Varying a nanobody against a Rieske domain-containing protein

The starting design is a 119-residue nanobody directed at a Rieske domain-containing protein from Alphaproteobacteria.

Target: MNTDAASYIPLLPLADMPDGSVLAVEAAGRSIMLCHFEGRIHALDNMCSHAQEPLACGRMRLGWIACPAHGARFDLETGEALTGPASDPIATYAVRVVDGMIEVAI

Starting design: EVQLVESGGGLVQPGGSLTLSCAASGFTVKDHDMAWYRQAPGKKRELVAGIDTDDSTFYMDSVKGRFTISRDNAKNSVYLQMNSLRAEDTAVYYCATKIEEEGEEVMVWGQGTLVTVSS

The binder sits over target Leu62 and Trp64, with its Asp33, Ala35, Lys98 and Met107 against the leucine and its Ala35, Leu47 and Phe58 against the tryptophan. Binder Asp33, Asp52 and Lys44 form salt bridges with target Arg61, Arg73 and Glu77, respectively.

All structures and binding outcomes here are computed, not measured. Numbering runs sequentially along each chain, following no antibody scheme. Each variant is made from, and compared with, the template, meaning the best design so far.

1. Binder Met34, in CDR1, only grazes target Leu62 and Trp64. What does phenylalanine in place of Met34 do to complex formation?

Result: Complex formation is predicted to be favoured, and this variant becomes the template. Phe34 grazes the same two residues, so contacts do not explain the gain. The ring may support the binder's own structure beneath the interface.

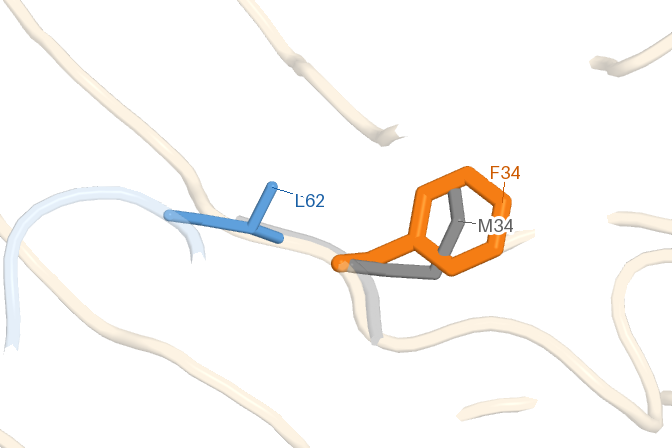
Phenylalanine (orange) in place of binder Met34 (gray), with target Leu62 (blue). The close-ups each come from a single predicted structure, whose polar contacts are dashed; a bond that most other predictions lack is treated as absent in the text.

2. Binder Ala35 rests on target Leu62 and Trp64, and binder Phe58, in CDR2, on Trp64, Arg73, Leu82 and Thr83. Do serine in place of Ala35 and leucine in place of Phe58 improve binding, or are they a liability?

Result: They are a predicted liability. Ser35 keeps both neighbours, but Leu58 loses Thr83. Binder Met60 leaves target Asp75, while binder Asp52 gains a salt bridge to target Arg61. Either a hydroxyl in nonpolar surroundings or the reduced packing could be responsible.

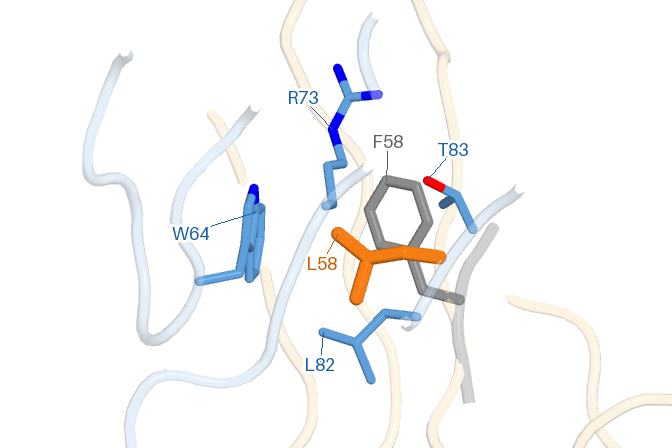
Leucine in place of binder Phe58, with target Trp64, Arg73, Leu82 and Thr83.

3. Binder Met107, in CDR3, lies against target Phe37, Glu38 and Leu62, while binder Phe58 covers the patch around Trp64. How does predicted affinity change with methionine in place of Phe58 and arginine in place of Met107?

Result: Predicted affinity falls sharply, and the binder cannot be placed reliably. A charge beside Phe37 and Leu62 may be costly, but the two mutations cannot be separated.

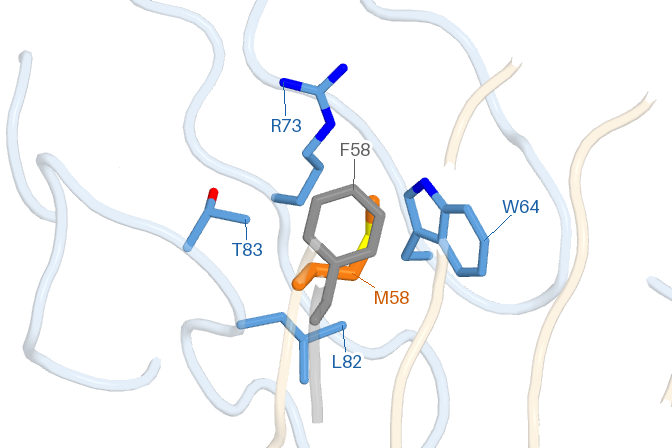
Methionine in place of binder Phe58, with target Trp64, Arg73, Leu82 and Thr83.

4. Binder Ala35 contacts target Leu62 and Trp64. With glycine in place of Ala35, does the nanobody bind more or less avidly?

Result: Far less avidly, the prediction suggests, and no dependable bound structure emerges. Removing the methyl group probably leaves a gap against these hydrophobic residues or loosens the binder's backbone.

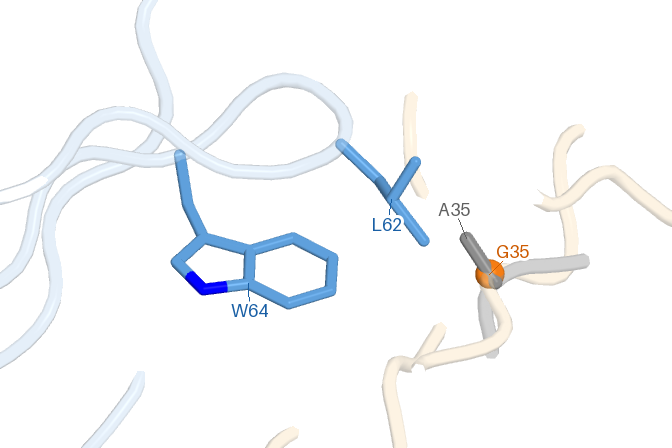
Glycine in place of binder Ala35, with target Leu62 and Trp64.

5. Binder Thr57 has no lasting target contact, and binder Glu105 just brushes target Arg61. Will a variant with tyrosine in place of Thr57 and aspartate in place of Glu105 bind better or worse?

Result: It is predicted to bind about equally, so the template stays. Tyr57 brushes target Thr83, Asp105 makes no consistent contact, and binder Phe58 loses its packing against target Arg73. Both mutated positions seem peripheral.

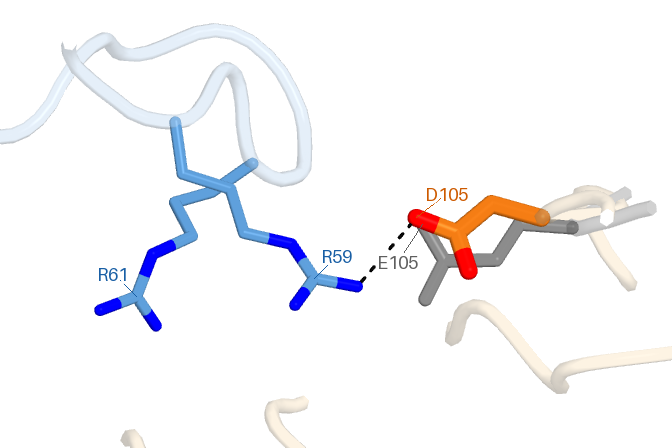
Aspartate in place of binder Glu105, with target Arg59 and Arg61.

6. Binder Phe34 lightly touches target Leu62 and Trp64. How does leucine in place of Phe34 affect complex formation?

Result: Complex formation is predicted to be disfavoured. Leu34 makes the same faint contacts, which leaves the loss unexplained. Since phenylalanine outperforms both leucine and methionine, its size or shape may matter within the binder.

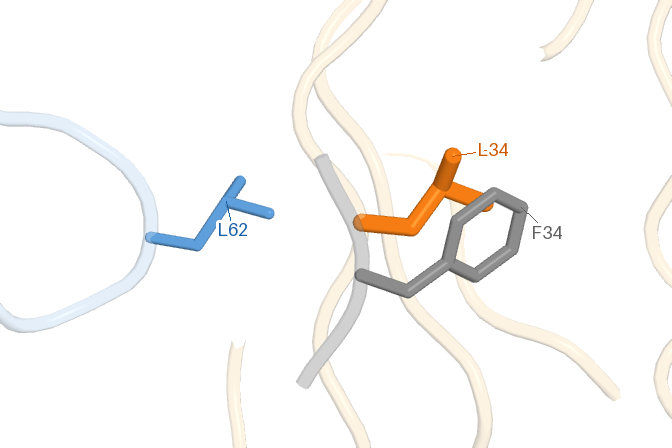
Leucine in place of binder Phe34, with target Leu62.

7. Binder Lys98, in CDR3, hydrogen-bonds to the backbone of target Met60 and Arg61 and leans on Leu62. Is tyrosine in place of Lys98 an improvement or a liability?

Result: It is predicted to be a liability. Tyr98 lies against Arg61 and Leu62 without those hydrogen bonds, and binder Met60 leaves target Asp75. Lysine's flexible chain and amino group probably suit this loop's backbone better than a rigid ring does.

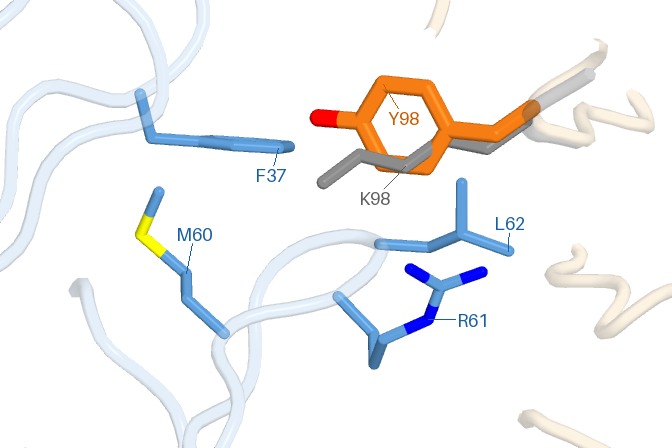
Tyrosine in place of binder Lys98, with target Phe37, Met60, Arg61 and Leu62.

8. Binder Gly50, in CDR2, makes marginal contact with target Trp64. What happens to predicted affinity with aspartate in place of Gly50?

Result: Predicted affinity falls steeply, with no trustworthy arrangement of the complex. A likely reason is that a carboxylate beside Trp64 is both crowded and cut off from water.

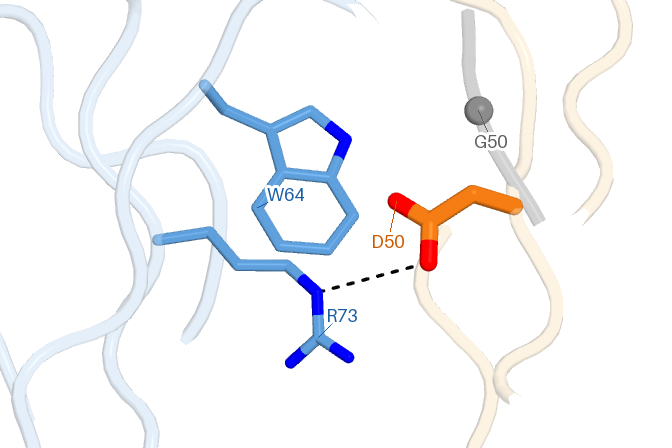
Aspartate in place of binder Gly50, with target Trp64 and Arg73.

9. Binder Phe58 lies against target Trp64, Arg73, Leu82 and Thr83, while binder Ile99 has no regular target contact. With histidine in place of Phe58 and valine in place of Ile99, is binding more or less avid?

Result: More avid, as modelled, and both mutations enter the template. His58 keeps all four neighbours, and Val99 stays off the interface. Binder Tyr59 gains a backbone-to-backbone hydrogen bond with target Leu82. That bond may outweigh the loss of binder Lys98's bond to target Met60 and of packing by binder Met60 and Trp109, although neither mutation can be credited alone.

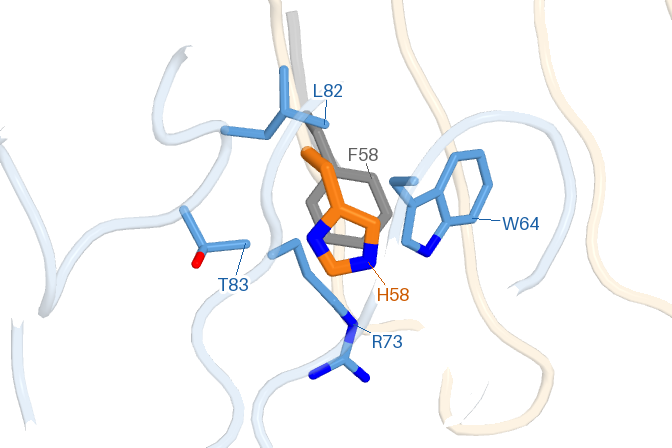
Histidine in place of binder Phe58, with target Trp64, Arg73, Leu82 and Thr83.

10. Binder Ser56 only skims target Arg73. Will the variant with alanine in place of Ser56 bind worse or better?

Result: About equal binding is predicted, and the template keeps serine. Ala56 has no persistent target contact, suggesting that the hydroxyl contributes little here.

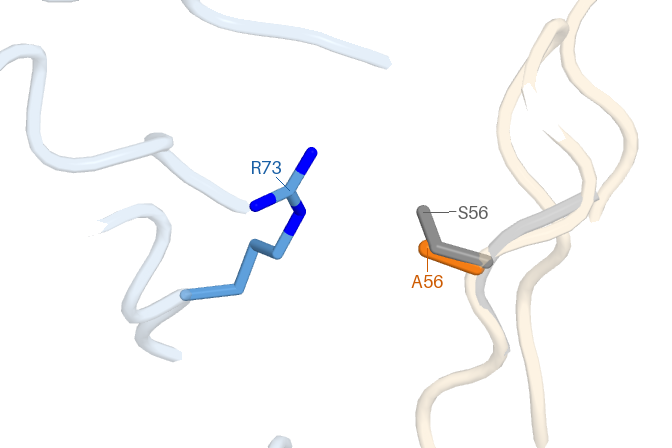
Alanine in place of binder Ser56, with target Arg73.

11. Binder Phe34 grazes target Leu62 and Trp64, and binder Lys98 rests on Leu62. What do methionine in place of Phe34 and methionine in place of Lys98 do to complex formation?

Result: Complex formation is predicted to be strongly disfavoured. Met34 grazes only Leu62, while Met98 meets target Phe37, Arg61 and Leu62. Binder Asp33, His58 and Glu105 gain polar contacts, but Asp33 loses its packing against Leu62, as does binder Ala35 against Trp64. That central packing may matter more than the additions. The variant also undoes the earlier gain at position 34, so Met98's share is uncertain.

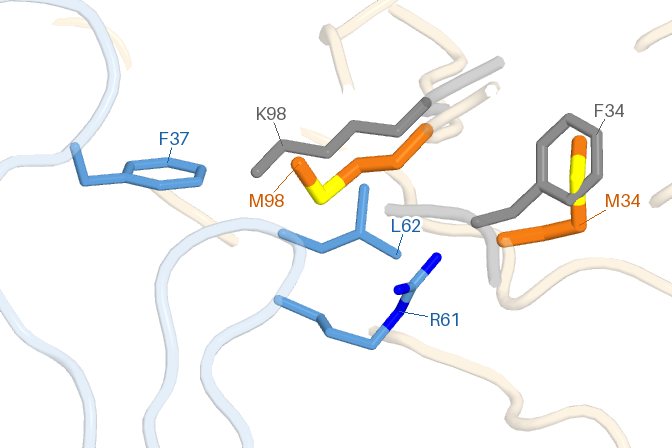
Methionines in place of binder Phe34 and Lys98, with target Phe37, Arg61 and Leu62.

12. Binder Phe34 has slight contact with target Leu62 and Trp64, as binder Ser56 does with Arg73. Do methionine in place of Phe34 and threonine in place of Ser56 help binding or hinder it?

Result: They are predicted to hinder it. Those slight contacts persist, Thr56 also brushes target Thr83, and binder Asp52 gains a salt bridge to target Arg61. None of this explains the loss, but the first variant points to removal of Phe34 as the likelier cause.

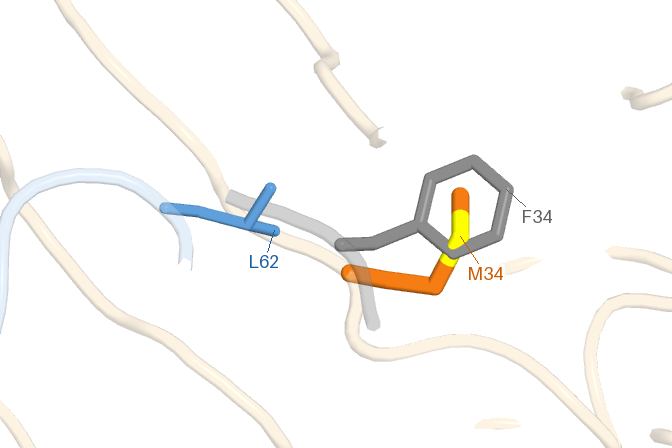
Methionine in place of binder Phe34, with target Leu62.

13. Binder Asp52 pairs with target Arg73, and binder His58 contacts Trp64, Arg73, Leu82 and Thr83. How does predicted affinity respond to glutamate in place of Asp52 and glycine in place of His58?

Result: Predicted affinity rises, and this variant becomes the template. Glu52 forms salt bridges with target Arg61 and Arg73, lies along Arg61 and hydrogen-bonds to Trp64. Gly58 merely grazes Leu82, while binder Met60 settles against target Asp75 and Leu82. The longer acid may use room vacated by the ring, but the gain belongs to the pair.

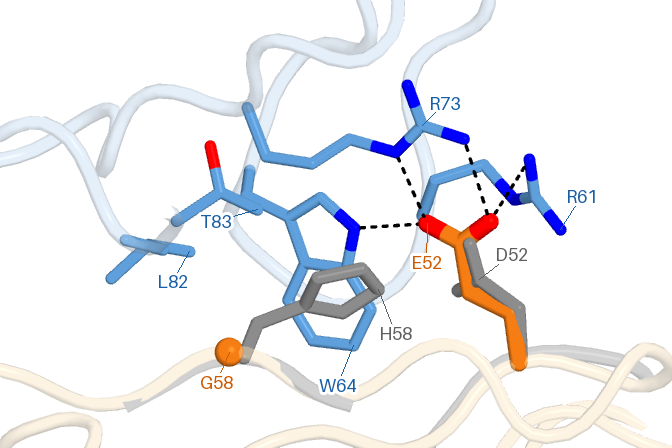
Glutamate in place of binder Asp52 and glycine in place of His58, with target Arg61, Trp64, Arg73, Leu82 and Thr83.

14. Binder Gly50 skims target Trp64, and binder Tyr59 shares a backbone hydrogen bond with target Leu82. With glutamine in place of Gly50 and tryptophan in place of Tyr59, is binding more or less avid?

Result: Much less avid, by prediction. Gln50 presses against target Trp64, Arg73 and Leu82, and both it and binder Ser56 hydrogen-bond to Arg73. Trp59 keeps the backbone bond. However, binder Glu52 loses its packing against target Arg61, and binder Lys64 its bond to the backbone of target Ala81. Crowding at position 50 would also fit the aspartate result, though Trp59 may contribute.

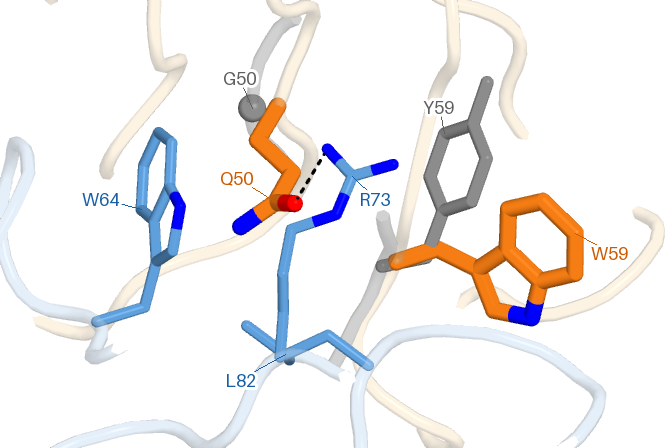
Glutamine in place of binder Gly50 and tryptophan in place of Tyr59, with target Trp64, Arg73 and Leu82.

15. Binder Thr57 now brushes target Thr83. Will the variant with alanine in place of Thr57 bind better or worse?

Result: It is expected to bind about equally, and the template is retained. Ala57 brushes Thr83 too, so this side chain appears to matter little.

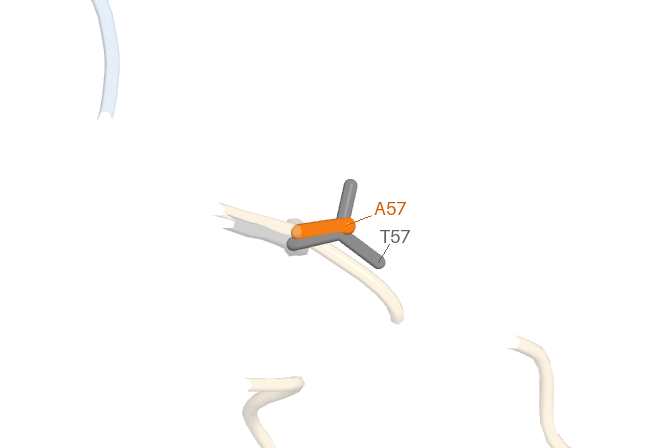
Alanine in place of binder Thr57.

16. Binder Ile51 grazes target Trp64, while binder Glu52 engages Arg61, Trp64 and Arg73. How do threonine in place of Ile51 and methionine in place of Glu52 affect complex formation?

Result: They are predicted to leave it essentially unaffected, and neither is kept. Thr51 has no stable target contact, and Met52 lies against target Trp64, Arg73 and Thr83. Arg73 gains a salt bridge from binder Asp54 and a hydrogen bond from binder Ser56. These contacts may offset the loss of Glu52's interactions and binder Lys64's bond to target Ala81, along with binder Lys98's approach to the similarly charged Arg61.

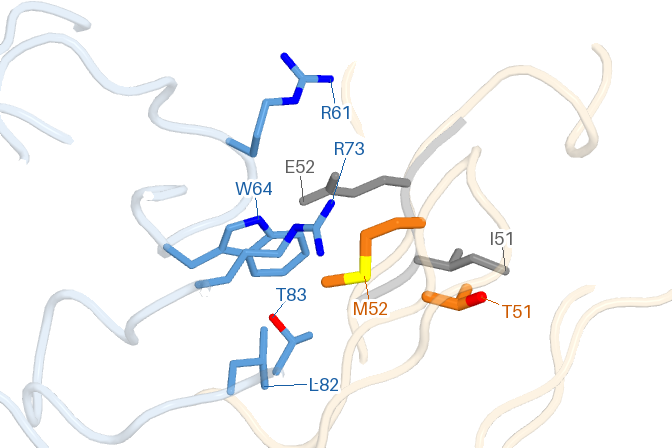
Threonine in place of binder Ile51 and methionine in place of Glu52, with target Arg61, Trp64, Arg73, Leu82 and Thr83.

The best design overall is variant 13, which carries Phe34, Glu52, Gly58 and Val99. It has a confidently modelled interface and is predicted to bind far better than the starting design.

Final design: EVQLVESGGGLVQPGGSLTLSCAASGFTVKDHDFAWYRQAPGKKRELVAGIETDDSTGYMDSVKGRFTISRDNAKNSVYLQMNSLRAEDTAVYYCATKVEEEGEEVMVWGQGTLVTVSS

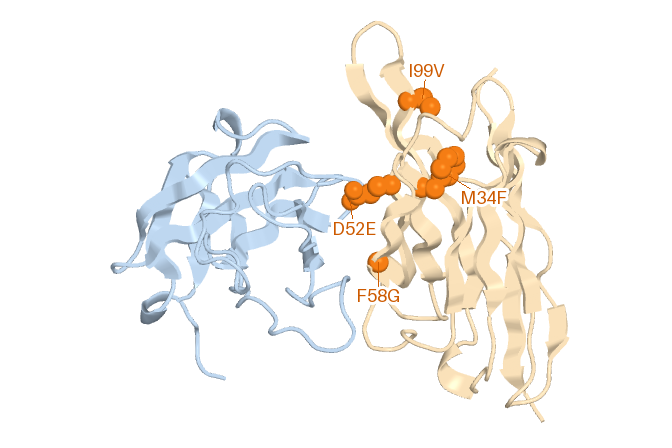
The whole final complex, with the target pale blue, the binder pale orange and the side chains that differ from the start as orange spheres.

Against this target, the predictions favour close nonpolar packing around its Leu62 and Trp64, supplied by binder Ala35, Leu47, Met107 and the stem of Lys98. Acidic binder residues meet the neighbouring arginines: Asp33 pairs with Arg61, and Glu52 with both Arg61 and Arg73, although Met52 does about as well alongside Thr51. Binder Tyr37, Tyr59 and Lys64 hydrogen-bond to the target backbone at Leu62, Leu82 and Ala81, respectively, and binder Met60 adds packing against Leu82.

Within the binder, the predictions also favour phenylalanine at 34 and glycine at 50, despite their faint contacts. Position 58 needs no ring when Glu52 is present, and positions 56 and 57 tolerate alanine. The clearest things to avoid are glycine at 35, aspartate at 50, tyrosine at 98, and leucine or methionine at 34. Ser35, Gln50, Met98 and Arg107 are also suspect, though each appears only alongside another mutation.